Gar1 is a protein of the H/ACA RNA-protein complex, and this sequence, possibly a single domain, comes from Nitrososphaerota. The site combined its N-terminal stretch, an acidic loop carrying a leucine, and a strand near the C-terminus.

Target: MSKLKRGPVFLGILLHNVGNEAVLKGKAVPRLGVKAYDEELNDVGYVTNIFGPVNSHFVAIKLTTDKKYPQGSKFYIME

Starting nanobody: QVQLQESGGGLVQAGGSLRLSCAASAALFRFNAMGWYRQAPGKERAAAAAASRGGNTLAADSVKGRFTISRDNAKNTVYLQMNSLKPEDTAVYYCAALRLTERPIEYWGQGTQVTVSS

A model of the two together, with the target as the first chain:
Amino acid sequence: MSKLKRGPVFLGILLHNVGNEAVLKGKAVPRLGVKAYDEELNDVGYVTNIFGPVNSHFVAIKLTTDKKYPQGSKFYIME
Amino acid sequence: QVQLQESGGGLVQAGGSLRLSCAASAALFRFNAMGWYRQAPGKERAAAAAASRGGNTLAADSVKGRFTISRDNAKNTVYLQMNSLKPEDTAVYYCAALRLTERPIEYWGQGTQVTVSS
Repeated sequence: MSKLKRGPVFLGILLHNVGNEAVLKGKAVPRLGVKAYDEELNDVGYVTNIFGPVNSHFVAIKLTTDKKYPQGSKFYIME
Repeated sequence: QVQLQESGGGLVQAGGSLRLSCAASAALFRFNAMGWYRQAPGKERAAAAAASRGGNTLAADSVKGRFTISRDNAKNTVYLQMNSLKPEDTAVYYCAALRLTERPIEYWGQGTQVTVSS
């Protein structure tokens, strides 16, 4: 298994927003505070929380961008 | 049909600079993020820098401030400007085209050797 040193890593997909936080259905398990990126590698904010069951987790991102993202938008982290 | 061709590798003294180039097919370049990866002896291949289709760039912490990725849309070419080179930067450098999906798809060049002597 290769390490997460292969550049952009799929973080999850947007389920909904709560205020200025995006809640994702998670795929990767990030460190808190890491920057998050959209499909164009724009800096969109940072991870503030990881929660839910160990095998079906959610990720919260505090958005620091004015860009709006529809449900299903994909987000990435850079290792 | 899909082609990535690196050039510009070679031997350089520590503290020096080198510019790598990667020519891509128009389709591959247009529809993908572009990146540079490197594999040092005895280590796994690791990302060094990436540029989105829109021109946003990222660099790994180990090369931040020293390496700059850029894209020339007119030439379908991506570059890696490497400054302040260290012996630790010795590696085979690979150009990559990255389709950012839930399972990112990667297309690779054959690599170009960069050797930094002390």

Numbering is sequential along each chain. At the start, the nanobody's CDR2 held target E40, L41 and N42, CDR3 lay across target P8, F10 and Y76, and the framework met target K5 and R6. All structures and binding outcomes here were computer predictions, with nothing measured.

## F31L/L100F

The mutant F31L/L100F was predicted to boost binding and became the running best. F100 kept the leucine's contacts with target P8, E39, L41 and Y76, while binder P104 newly settled against P8 and Y76. Position 31 made no lasting contact either way, so the ring was the likelier contributor, though neither substitution was tested alone.

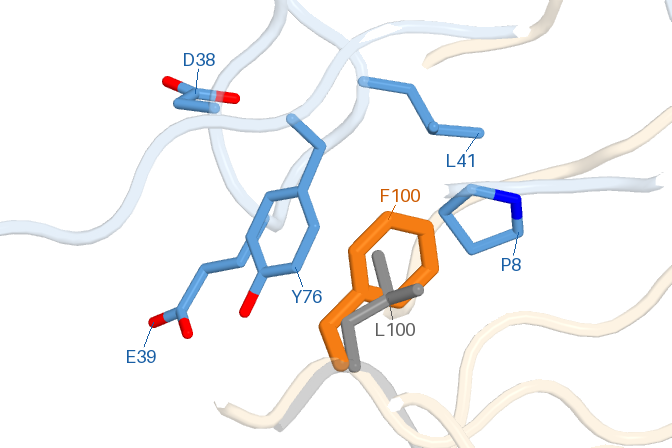
L100F, with the old side chain gray, the new one orange, and target P8, E39, L41 and Y76 blue. Each close-up shows one of several predicted models, with close polar atoms joined by dashes; a bond that most other predictions lack is treated as absent in the text.

## N56Y/L58Q

Predicted binding diminished sharply with N56Y/L58Q. N56 had hydrogen-bonded to target N42 and the E40 backbone, and L58 had rested against target L4, Y37 and L41. The mutant could not be placed reliably, perhaps because a bulky ring and a polar amide suited neither role.

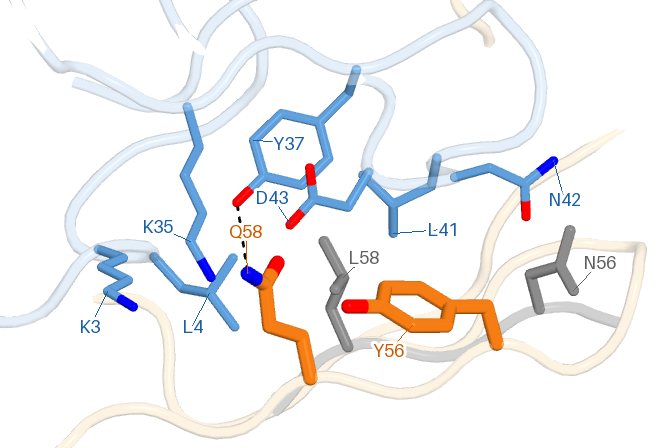
N56Y/L58Q beside target L4, Y37, L41 and N42.

## A51R/F100W/P104K

A51R/F100W/P104K was predicted to diminish binding greatly. A51 had only grazed target L41, whereas F100 and P104 shared target P8 and Y76. No dependable pose emerged; extra bulk and charge may have disrupted this largely nonpolar patch.

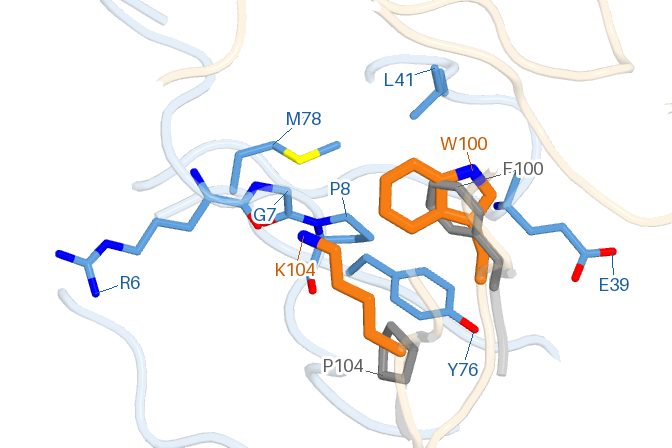
F100W/P104K laid onto the earlier pose, near target P8, L41 and Y76.

## S52K/F100I/E106Y

With S52K/F100I/E106Y, modelled binding diminished steeply. S52 had hydrogen-bonded to both the backbone and side chain of target E40, F100 had covered the patch around target P8, and E106 had skimmed target R6 to P8. The new arrangement was uncertain, but lysine probably could not reproduce serine's close fit.

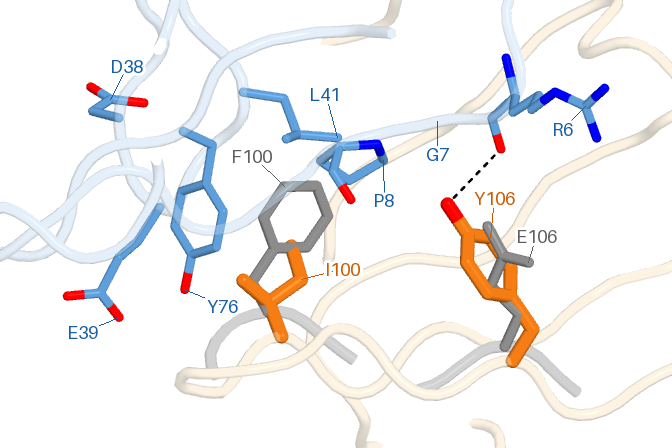
F100I/E106Y with target R6, P8, L41 and Y76.

## T101L/E102V

The pair T101L/E102V was expected to diminish binding. T101 had bonded through its backbone to target Y76, and E102 had lain against target F10 and K74. Greasier side chains brought no benefit together, and without a trustworthy pose the cause stayed unclear.

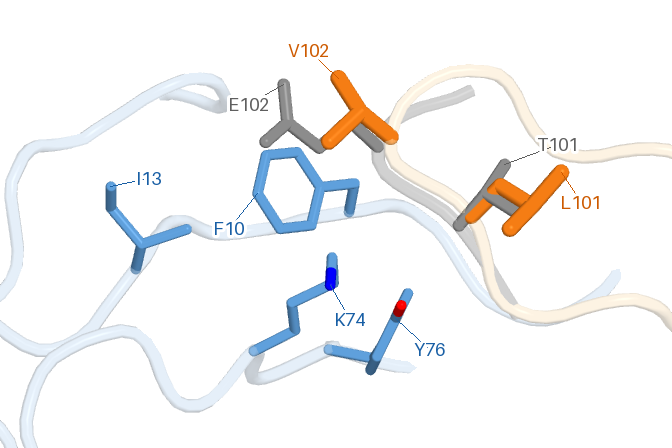
T101L/E102V near target F10, K74 and Y76.

## S52E

On its own, S52E was predicted to diminish binding severely. The serine had nestled against target E40 and L41, hydrogen-bonding to E40. Although the mutant's placement was unresolved, a longer, negative side chain would plausibly crowd this loop and repel its carboxylates.

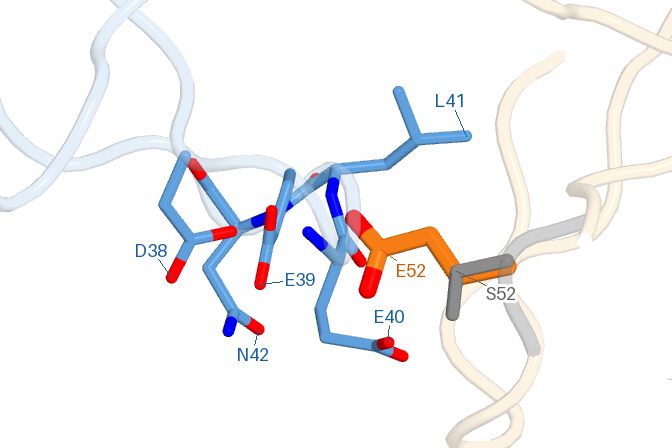
S52E laid onto the earlier pose, beside target E39, E40 and L41.

## F100L/E102R/E106D

Computed binding was much diminished by F100L/E102R/E106D. These removed the ring from target P8 and Y76, shortened the marginal E106, and put a positive charge where E102 had met target K74. Repulsion from that lysine was possible, but there was no reliable pose to confirm it.

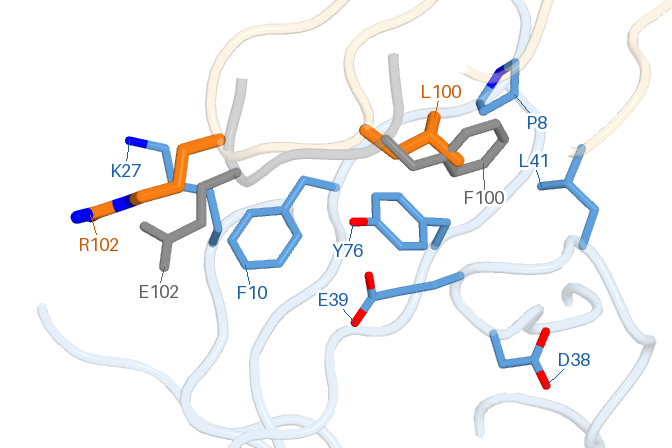
F100L/E102R among target P8, F10, L41 and Y76.

## N56I/L58G/E106A

N56I/L58G/E106A strongly diminished predicted binding. Isoleucine could not supply N56's side-chain hydrogen bonds to target E40 and N42, and glycine left nothing to cover target L4, Y37 and L41. Those losses probably mattered more than trimming the peripheral E106, although the mutant found no convincing placement.

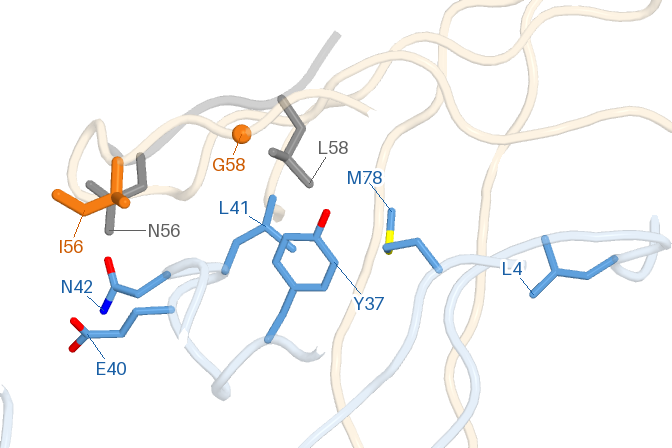
N56I/L58G facing target Y37, E40, L41 and N42.

## L58V/E106R

Binding was predicted to diminish with L58V/E106R. Valine shortened the reach toward target L4, Y37 and L41, and arginine added positive charge where E106 had brushed target R6. Either could have hurt, and the pose was too uncertain to separate them.

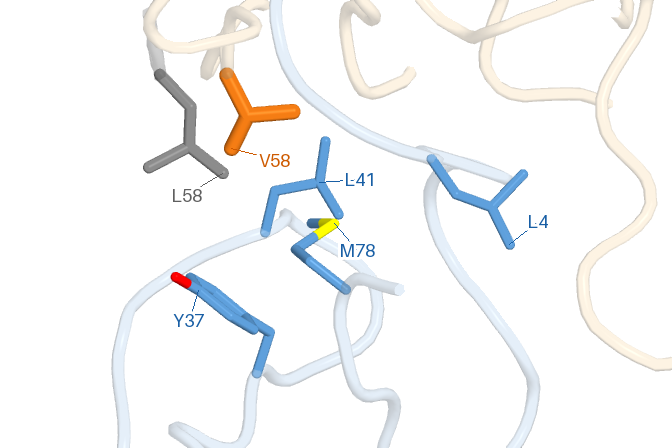
L58V with target L4, Y37, L41 and M78.

## S52F/E106L

For S52F/E106L, the prediction was greatly diminished binding. Phenylalanine removed the hydroxyl that had bonded to target E40, while leucine replaced a glutamate only loosely engaged with target R6 to P8. No clear pose resulted, but the earlier S52E outcome made position 52 the stronger suspect.

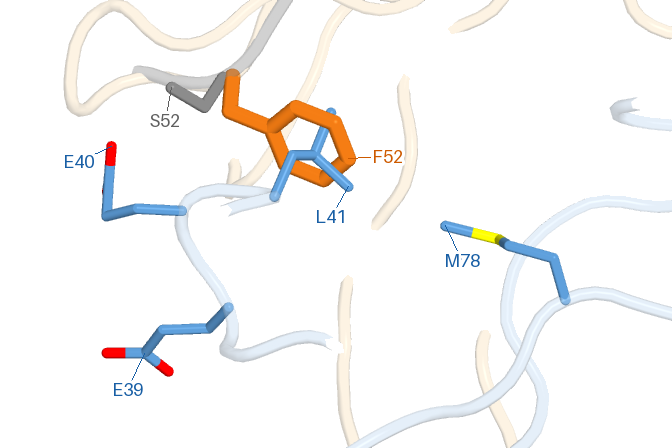
S52F laid onto the earlier pose, near target E39, E40 and L41.

## S52F/G54L

S52F/G54L was predicted to diminish binding markedly. Both original residues had hydrogen-bonded to target E40, G54 through its backbone. The complex was poorly defined, and I suspect this CDR2 turn lacked room for such large side chains.

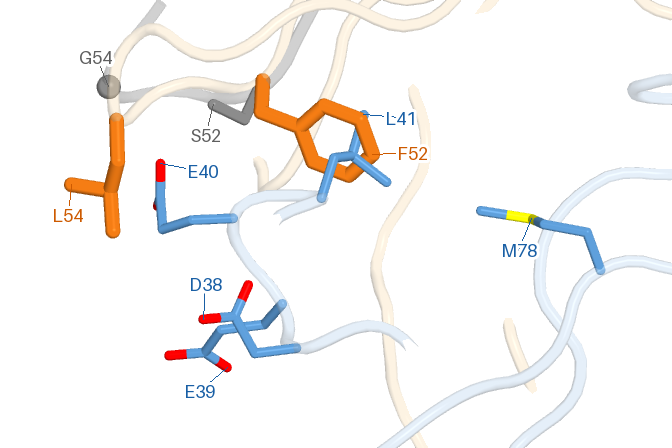
S52F/G54L laid onto the earlier pose, alongside target E39, E40 and L41.

## L58I/T101G

L58I/T101G boosted predicted binding and became the running best. I58 kept target L41 but lost L4 and Y37, and G101 preserved the backbone bond to target Y76. Binder E106 gained packing and a hydrogen bond with target G7, while backbone bonds from binder A47 to target K5 and from F100 to Y76 disappeared. This mixed exchange did not readily explain the gain.

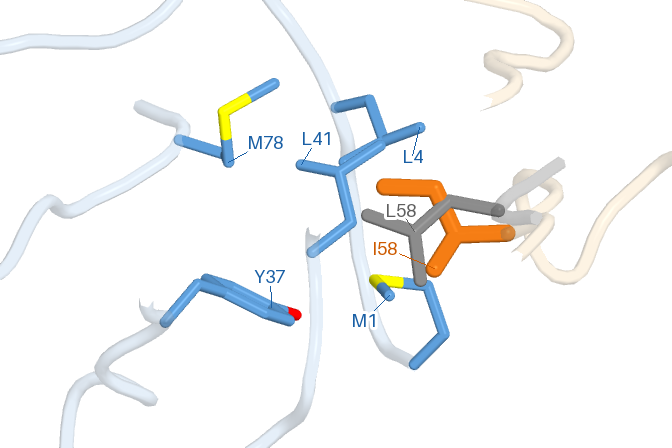
L58I beside target L4, Y37, L41 and M78.

## E106I

The single substitution E106I was predicted to boost binding greatly, and it was carried forward. Glutamate had hydrogen-bonded to the backbone of target G7, whereas isoleucine merely brushed G7 and P8. Contacts alone did not account for this; possibly the bond had not repaid the cost of partly desolvating a charge. Earlier substitutions here, including leucine, had all come with other changes that could have masked a benefit.

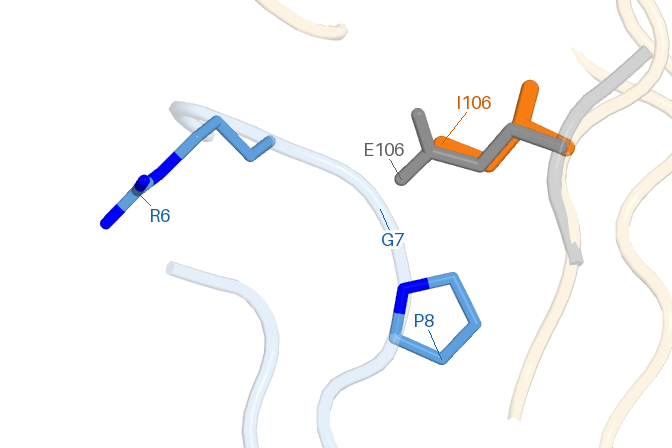
E106I next to target R6, G7 and P8.

## R30S/G54S/I105K

A boost in modelled binding followed R30S/G54S/I105K, making it the running best. Positions 30 and 105 had no persistent target contact before or after. S54 lost glycine's backbone bond to target E40, and binder S52 lost its bond to that side chain. In exchange, binder E44 formed a salt bridge with target K5, N56 met target L41, and I58 reached target Y37, suggesting an indirect benefit from resettling.

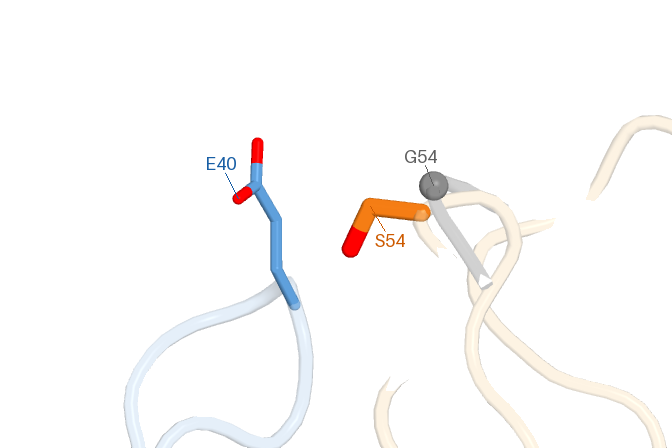
G54S beside target E40.

## S52G/A59T/F100L

S52G/A59T/F100L was expected to diminish binding. L100 retained the ring's partners, and T59 gave up only a faint touch on target L4. G52, however, lost serine's hold on target E40 and L41, and binder N56 traded its bond to target N42 for one to the L41 backbone. The salt bridge to target K5 also went. A looser CDR2 was one plausible cause.

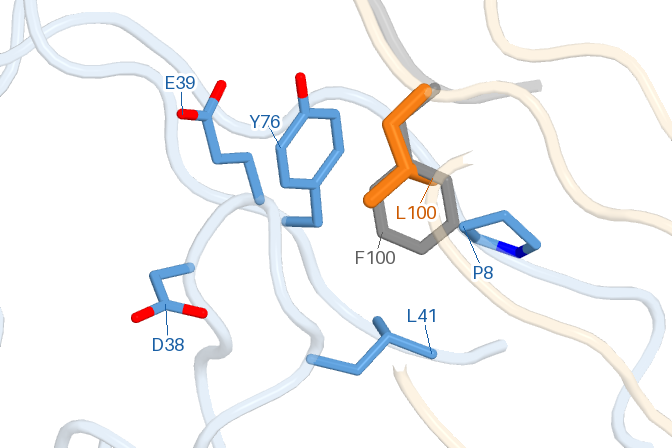
F100L among target P8, E39, L41 and Y76.

## N32K/A50M/F100V

Predicted binding diminished heavily with N32K/A50M/F100V. At previously marginal positions, K32 gained a salt bridge to target E40 and M50 reached target M78. Yet V100 kept only target Y76, losing P8, E39 and L41, while binder S52 lost its packing and E44 its salt bridge. The new contacts apparently could not compensate for a poorly filled centre.

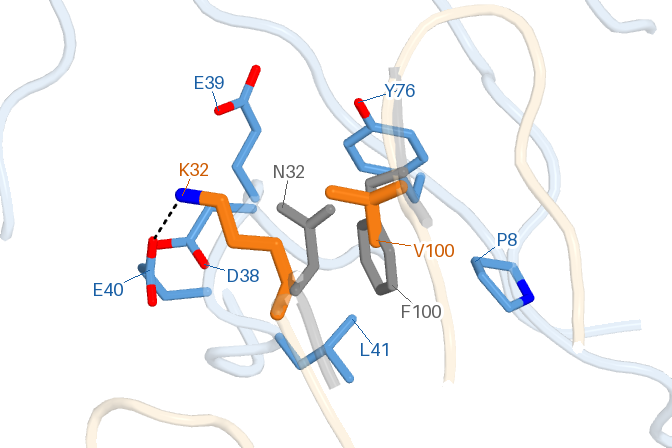
N32K/F100V with target P8, E40, L41 and Y76.

## S52Y/G101W

S52Y/G101W was computed to diminish binding drastically. The nanobody adopted a different pose, with Y52 leaving target E40 and L41 for H16, V23 and F51, and W101 losing the backbone bond to target Y76. The original arrangement presumably could not accommodate one or both rings.

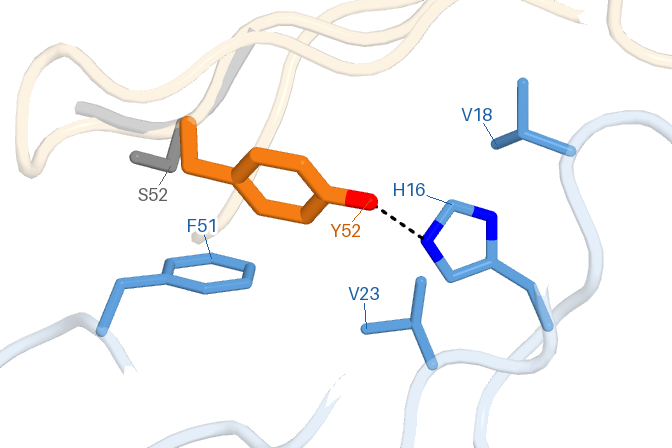
S52Y with the old binder laid onto the new pose, near target H16, V23 and F51.

## S54G/F100L/G101T

Restoring three starting residues through S54G/F100L/G101T diminished predicted binding. G54 and L100 regained backbone bonds to target E40 and Y76 respectively, and T101 kept its own to Y76. However, binder positions 56 and 100 stopped packing against target L41, I58 left target Y37, and the salt bridge to target K5 broke. These losses seemingly outweighed the recovered bonds and some new packing elsewhere.

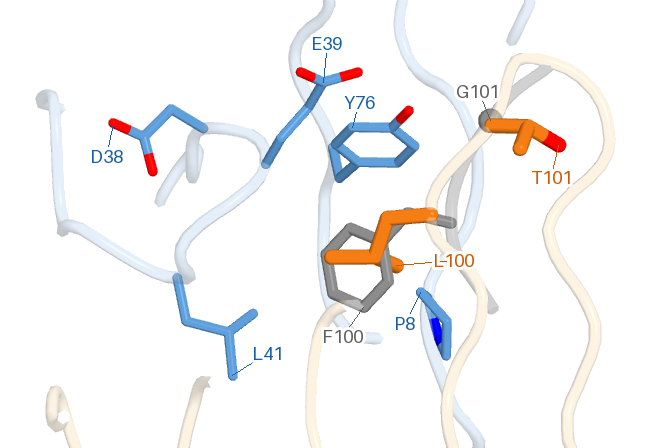
F100L/G101T near target P8, E39, L41 and Y76.

## What Gar1 wants from a binder

The best design overall carried R30S/F31L/G54S/L58I/L100F/T101G/I105K/E106I. It had a confidently modelled interface and was predicted to bind far better than the start.

Final nanobody: QVQLQESGGGLVQAGGSLRLSCAASAALFSLNAMGWYRQAPGKERAAAAAASRSGNTIAADSVKGRFTISRDNAKNTVYLQMNSLKPEDTAVYYCAALRFGERPKIYWGQGTQVTVSS

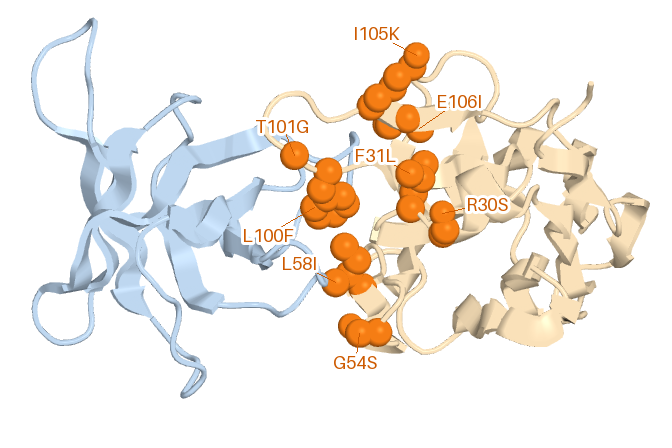
The final complex, with Gar1 pale blue, the nanobody pale orange, and side chains differing from the start as orange spheres.

The predictions favored compact hydrogen-bonding residues, S52 and N56, against the target's E40 to N42 loop, with hydrophobic I58 covering target L4, Y37, L41 and M78. In CDR3 they favored F100 spanning target P8, E39, L41 and Y76, flanked by nonpolar L98 and P104. Glycine sufficed at 101, where the backbone made the bond, and E102 stayed against target F10 and K74. The clearest isolated gain came from isoleucine replacing glutamate at 106. Framework residues Y37, E44, A46 and A47 held the target's L4 to R6 stretch.

The predictions argued most consistently against replacing S52, especially with something large or charged. Mutants that replaced N56 or F100, or made position 58 smaller or polar, also fared worse, although those substitutions always came with others and their individual costs remain inferred.